# Editing a nanobody against PqqD

The target is coenzyme PQQ synthesis protein D (PqqD) from Eubacteriales.

Target sequence: MDRNTLIHLKKQISVTDLSGEKVMIDFDSGKYYMLKGVGNDIWDLIQSDITAGEIINKLLSEYDVTEDVCTSSVFTFLTKLKEIEFID

Starting nanobody, numbered sequentially along the chain: QVQLQESGGGLVQPGGSLRLSCSASGSTSGIVIMGWYRQALGKQRELVANISSGGSTKYIDSVKGRFTISRDNAKNMVYLQMNSLKPEDTAVYFCNAKARPPGISFGLKKYWGQGTQVTVSS

Folding the sequences together gives this model.
């Protein structure tokens, strides 16, 4: 995973909003996932195809965070989404 | 969510004074830092002054001794007293707040006001 990696959702995910937190349901696995904090921001951004670098740049504009911390957090989140097969 | 509203901008002669005010509303208990930034025509937005919730202040060199940032925590207000104004202080002034978002330690969320014009003209 690098800044040029295109992020594409592989499947339709059902999402329910509970008091500003998103609960995602993967009907293929029967598992539930809770989005918290910046994960909600990243999830909103990937609803259209976007590069990891574009996600990082958007978050840097919105949060007082170093580039290294932002990059690490974005890659960690996207890697988890890849592990559960939500993205390529 | 934090909403910021600036007031107090205007036209003033060189050497004059203005006081900018910024009202914070919404989820204000998470605010760690408030401050003022400015953007002159054709330039990048730059910090002017910051103040922490504990009252610690920081200024850029070009405004030290002329500008004073202050905060009223009870009213959720921040102020910028601008004295000895110069033409180079002409800019749109933006209130800024940095707040701790719920649930994670990613970084402070930045919030901006709409801006208020300050024009220093002879």
């Amino acid at each position: 995973m690098d800044r040029n990696t295109l992020i594409h959702l592989k499947k339709q995910i059902s999402v329910t909003d509970l008091s500003g937190e998103k609960v995602m349901i993967d009907f293929d696995s029967g598992k539930y996932y809770m989005l918290k904090g910046v994960g909600n921001d990243i999830w909103d951004l990937i609803q259209s195809d976007i590069t990891a670098g574009e996600i990082i740049n958007k978050l840097l504009s919105e949060y007082d965070v170093t580039e290294d911390v932002c990059t690490s957090s974005v890659f960690t989140f996207l890697t988890k989404l890849k592990e559960i097969e939500f993205i390529d | 969510q934090v909403q910021l509203q600036e007031s107090g901008g205007g036209l003033v002669q060189p050497g004059g004074s203005l006081r900018l005010s910024c009202s914070a509303s919404g989820s204000t208990s998470g605010i760690v830092i408030m401050g003022w930034y400015r953007q002159a025509l054709g330039k990048q937005r730059e910090l002017v002054a910051n103040i922490s919730s504990g009252g610690s202040t920081k200024y850029i060199d070009s405004v030290k001794g002329r500008f004073t940032i202050s905060r009223d925590n009870a009213k959720n207000m921040v102020y910028l007293q601008m004295n000895s104004l110069k033409p180079e202080d002409t800019a749109v002034y933006f209130c800024n707040a940095k707040a701790r978002p719920p649930g994670i330690s990613f970084g402070l969320k930045k919030y901006w006001g709409q801006g208020t014009q300050v024009t220093v003209s002879s």

All structures and binding effects described here were computed, and none was measured in a laboratory.

## The nanobody's CDR3 loop

The first step, K98→I + K110→Y, was predicted to weaken binding relative to the starting design. Two positive CDR3 side chains gave way to uncharged, greasier ones. Neither design could be placed reliably on the target, so no contact explained the decline.

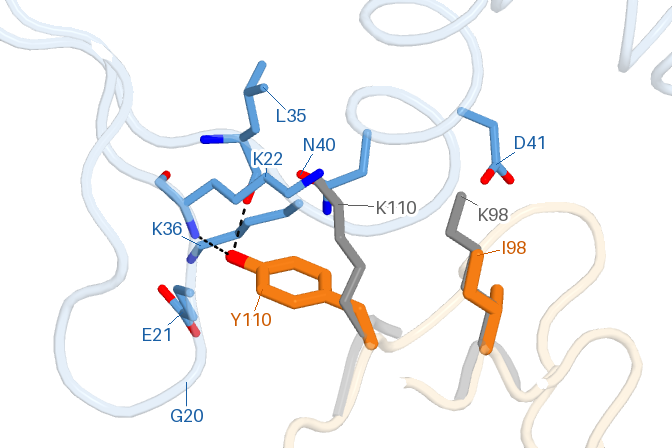
K98→I + K110→Y near target K22, L35, K36 and D41, with the old binder laid onto the new pose; in all close-ups, old side chains are gray, new ones orange and target residues blue. These views use one predicted model apiece and draw its polar contacts as dashes; some don't hold up in repeat predictions, and the text doesn't count them.

P102→I was inferior by the score. Replacing proline generally frees the backbone, but with the binding position still uncertain, the cause remained unknown.

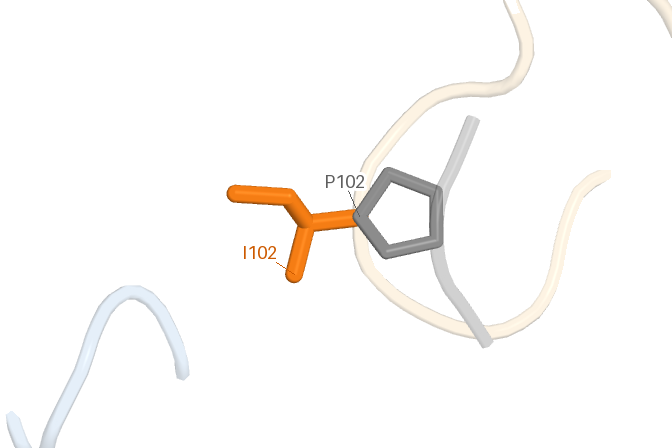
P102→I, with no target residue near enough to be drawn.

G107→M was predicted to destabilize the complex. It put a long, flexible, nonpolar side chain where there had been none, and no dependable arrangement of the two proteins emerged.

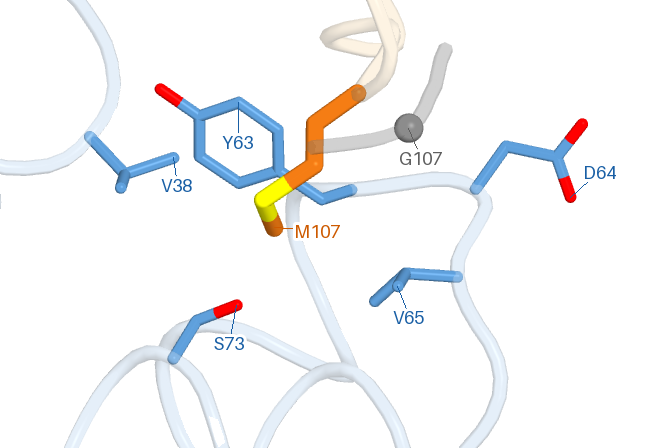
G107→M with target V38, Y63, D64, V65 and S73.

Next came F106→L + L108→I, which was inferior by the score. Both positions stayed hydrophobic while changing shape. The interface remained unresolved, and neither edit could be singled out.

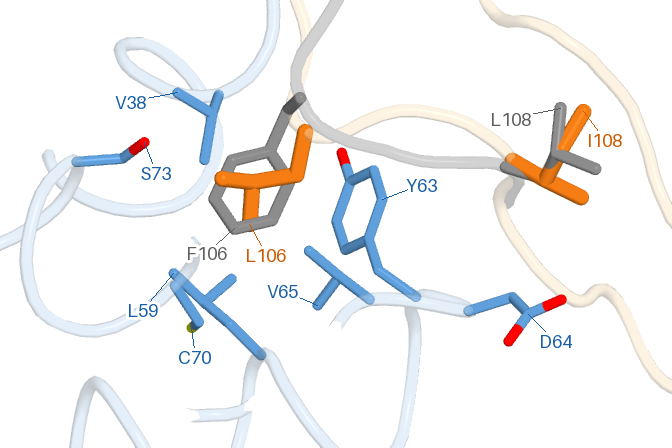
F106→L + L108→I with target V38, Y63, D64, V65 and S73.

G107→D + K110→E was predicted to weaken binding. The pair made CDR3 more negative, though without a trustworthy model of the complex, charge could not be established as the cause. The starting design was still the running best.

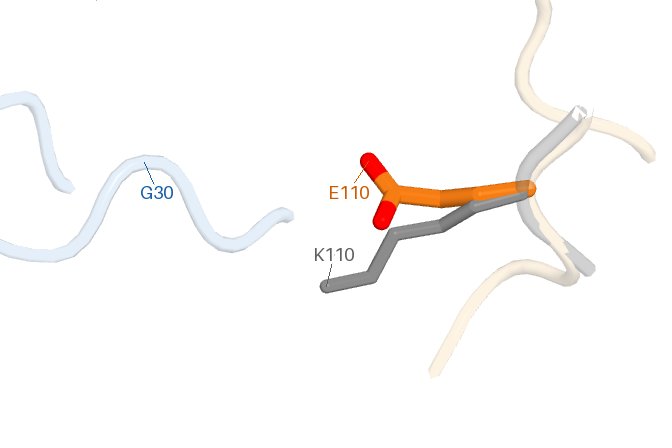
K110→E near target G30, with the old binder laid onto the new pose.

I104→M + G107→Y was predicted to strengthen binding and became the running best. For the first time, the nanobody had a well-defined place on the target. Its M104 lay against target G37, V38 and Y63, while its Y107 nestled among target V38, Y63, V65 and V69 and formed a hydrogen bond with S73.

This surface is largely nonpolar, with a hydroxyl on target S73. Tyrosine plausibly suited it by offering both a broad ring and a hydroxyl of its own, while methionine could bend to fit alongside. The step did not separate their contributions.

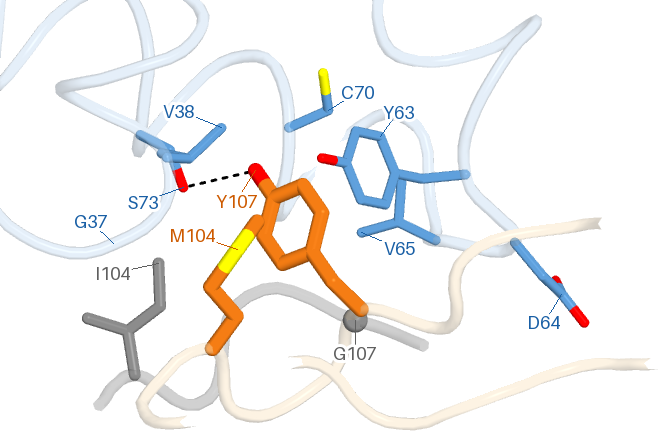
I104→M + G107→Y with target G37, V38, Y63, V65 and S73.

## The target surface from E62 to S73

K98→F + L108→P was predicted to destabilize the complex greatly. In the running best, binder K98 had formed a salt bridge with target D64, and the backbone of binder L108 had hydrogen-bonded to the backbone of that same residue. The variant had no reliable placement. Phenylalanine cannot pair with a negative charge and proline has no backbone NH to donate, so either edit could have loosened the hold on D64.

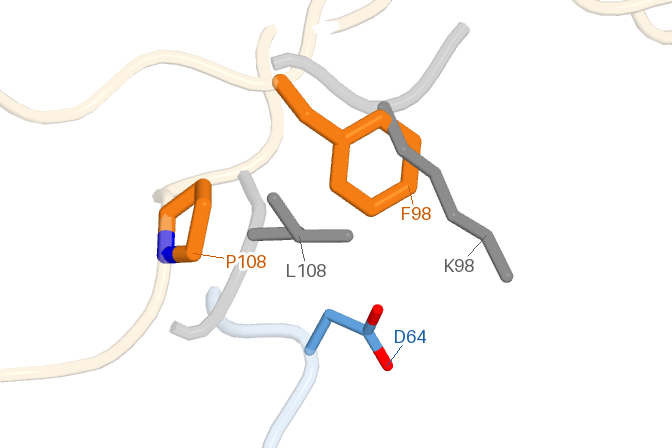
K98→F + L108→P beside target D64.

Y107→G + K110→R was far inferior by the score, and the binding position again became uncertain. Glycine removed the ring and hydroxyl that had met the target's nonpolar patch and S73. Binder K110 had rested against target E62, Y63 and D64, with a backbone-to-backbone hydrogen bond to E62. Arginine retained its charge, making the lost tyrosine the likelier cause, though this pair could not prove it.

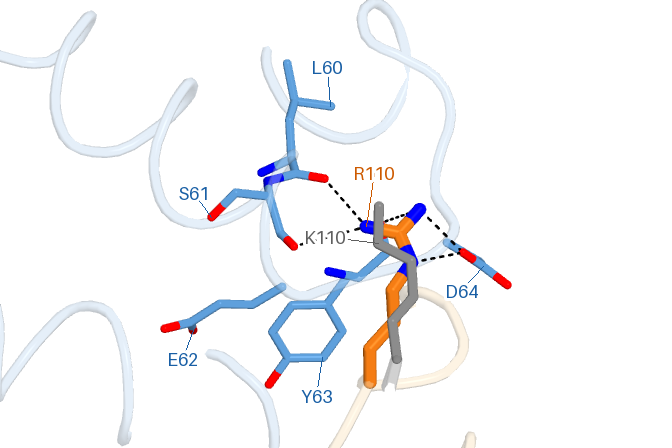
K110→R with target L60, S61, E62, Y63 and D64.

Y107→I, made alone, was predicted to weaken binding sharply. The tyrosine's contacts with target V38, Y63, V65, V69 and S73 gave way to an unresolved interface. Isoleucine is hydrophobic but shorter, branched and without a hydroxyl. Nonpolar character alone was evidently insufficient, in keeping with the earlier methionine at this position.

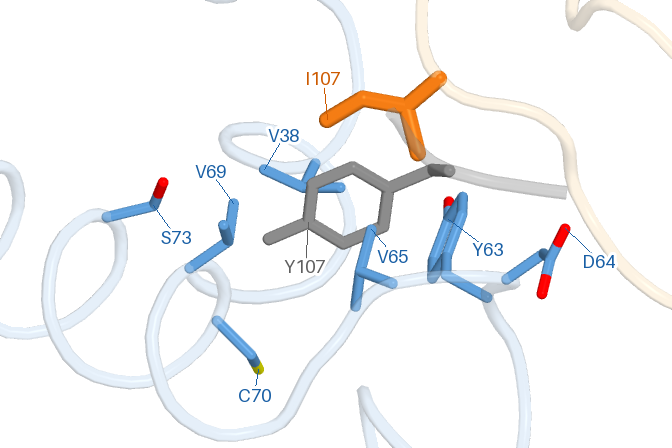
Y107→I with target V38, Y63, V65, V69 and S73.

The pair Y107→E + K110→R was predicted to destabilize the complex severely, leaving no convincing docked arrangement. Glutamate can accept hydrogen bonds, but burying its charge among the target's valines would probably be costly. Since arginine was again accompanied by loss of the tyrosine, its own effect stayed unknown.

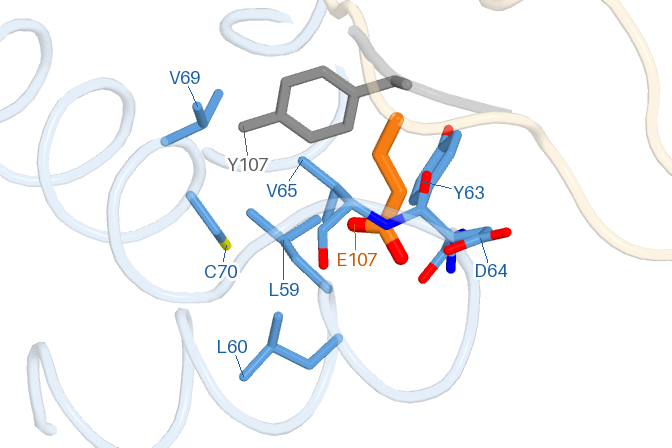
Y107→E with target Y63, D64, V65 and V69, the variant laid onto the earlier design's pose.

## CDR1 and CDR3 around target G37 and Y63

I33→T + P101→M was far superior by the score and became the running best. Binder position 33, in CDR1, made no consistent contact with the target as either isoleucine or threonine. Position 101, in CDR3, only grazed target Y63 before and after. The contacts therefore did not explain the gain. An effect on loop shape was possible, but neither edit could be credited separately.

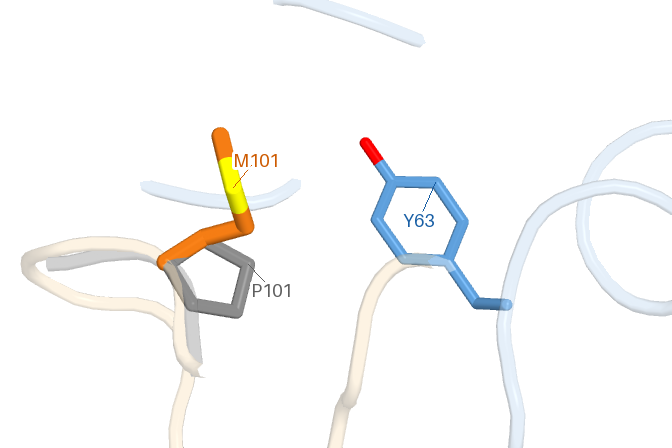
P101→M beside target Y63.

G103→D + Y107→W was predicted to weaken binding substantially. Binder G103 had brushed target G37, and the aspartate only skimmed K36 and G37. Tryptophan kept the tyrosine's contacts with target V38, Y63 and V65 and also pressed against L59, V69, C70 and S73. However, the hydrogen bond to S73 disappeared, as did a salt bridge between binder K109 and target E62.

Wider contact thus did not mean a better design. The larger ring may have shifted the loop, or replacing the glycine may have strained it.

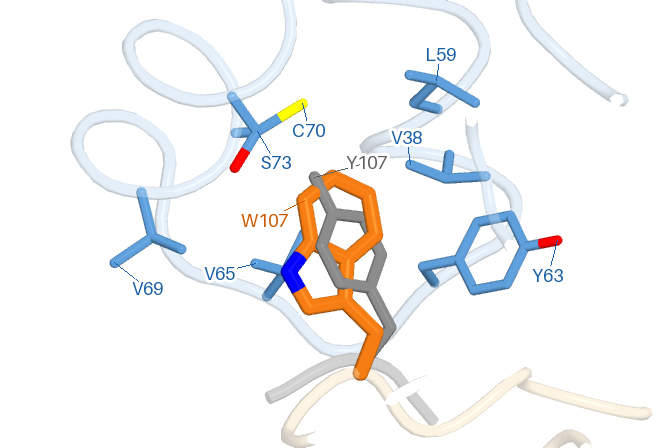
Y107→W with target V38, L59, Y63, V65, V69, C70 and S73.

## The target's acidic stretch and V69

F106→L + L108→E was inferior by the score. Binder F106 had made only glancing contact with target D64, V65 and V69, whereas leucine settled against V69. Glutamate at 108 preserved the backbone hydrogen bond to target D64 but brought a negative charge close to that aspartate. Repulsion was a reasonable explanation, although the leucine could also have contributed.

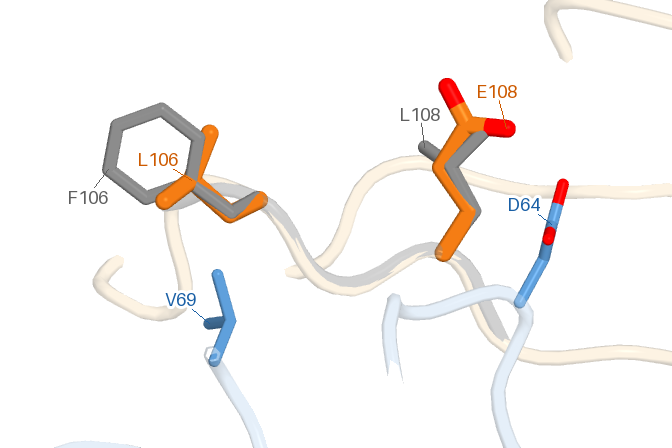
F106→L + L108→E with target D64 and V69.

K109→F was predicted to destabilize the complex markedly. The binder's lysine had paired with target E62 while lying against Y63, and with phenylalanine the nanobody could no longer be positioned with confidence. This spot appeared to favor a flexible chain with a positive tip over a rigid, neutral ring.

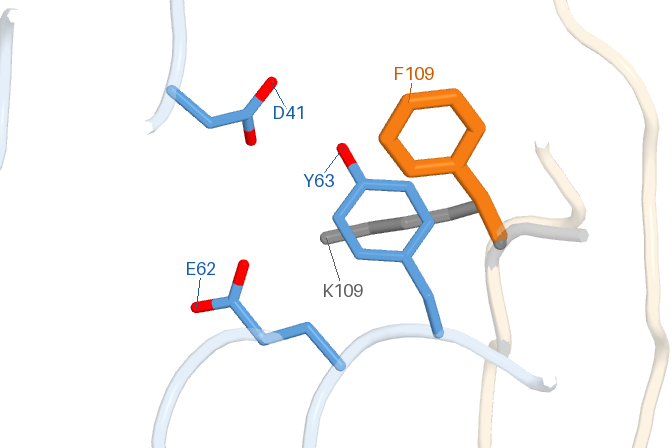
K109→F with target D41, E62 and Y63, the variant laid onto the earlier design's pose.

F106→P was predicted to strengthen binding and was carried into the running best. The phenylalanine's faint contacts with target D64, V65 and V69 were replaced by proline sitting against V69. Leucine had also reached V69 in an inferior pair, so that contact might not have been the whole reason. Proline also restricts the backbone, which may have steadied the loop next to binder Y107.

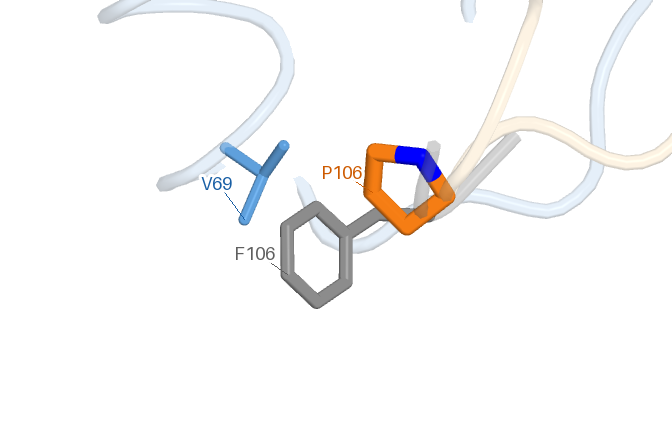
F106→P beside target V69.

L108→P was far inferior by the score. The leucine's backbone had been hydrogen-bonded to that of target D64, and the proline variant had no dependable binding position. This time the edit stood alone, showing that it could account for a large loss without K98→F. Proline's missing NH or its constrained geometry probably disrupted the backbone pairing. The same residue that helped at binder position 106 was thus harmful two positions along.

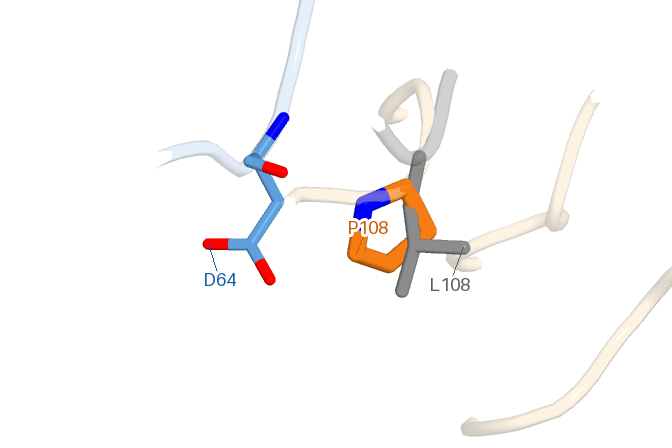
L108→P beside target D64, the variant laid onto the earlier design's pose.

## What the target wants from a binder

The overall best design carried I33→T + P101→M + I104→M + F106→P + G107→Y. It was far superior to the start by the score, and its interface was predicted with confidence.

Final sequence: QVQLQESGGGLVQPGGSLRLSCSASGSTSGIVTMGWYRQALGKQRELVANISSGGSTKYIDSVKGRFTISRDNAKNMVYLQMNSLKPEDTAVYFCNAKARMPGMSPYLKKYWGQGTQVTVSS

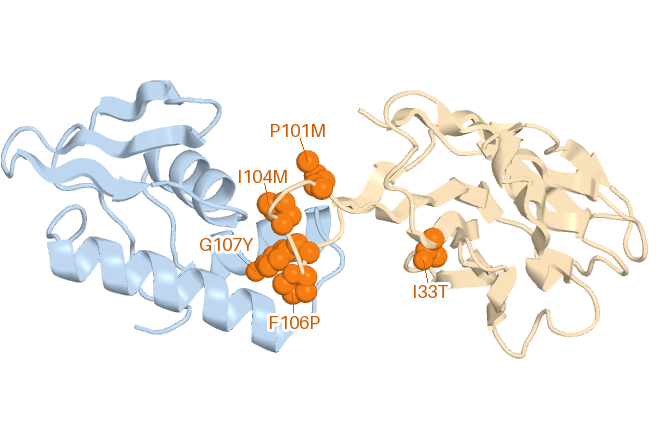
The whole final complex, with the target pale blue, the binder pale orange and side chains that differ from the start shown as orange spheres.

The predictions favored a CDR3 that covered the target's nonpolar patch. Binder position 107 was best served by tyrosine, which in the final model lay against target V38, Y63, V65 and C70 and hydrogen-bonded to S73. A flexible, nonpolar methionine at binder 104 covered target G37, V38 and Y63, and a compact proline at binder 106 met target V69.

They also favored backbone pairing along the target's acidic stretch, with binder L108 bonded to target D64 and binder K110 to target E62. K110 made a further hydrogen bond to the backbone of target L60 and rested along E62, Y63 and D64. Binder K98 and K109 lay against target D64 and Y63 respectively. Their earlier salt bridges were absent from the final model, so the case for lysine may rest on shape as well as charge. Binder T33 and M101 were favored as a pair, for reasons the contacts did not reveal.

The predictions argued most clearly against isoleucine at binder 107, proline at 108 and phenylalanine at 109, each tested alone. With less certainty, they discouraged other replacements for Y107 and a negative side chain close to target D64.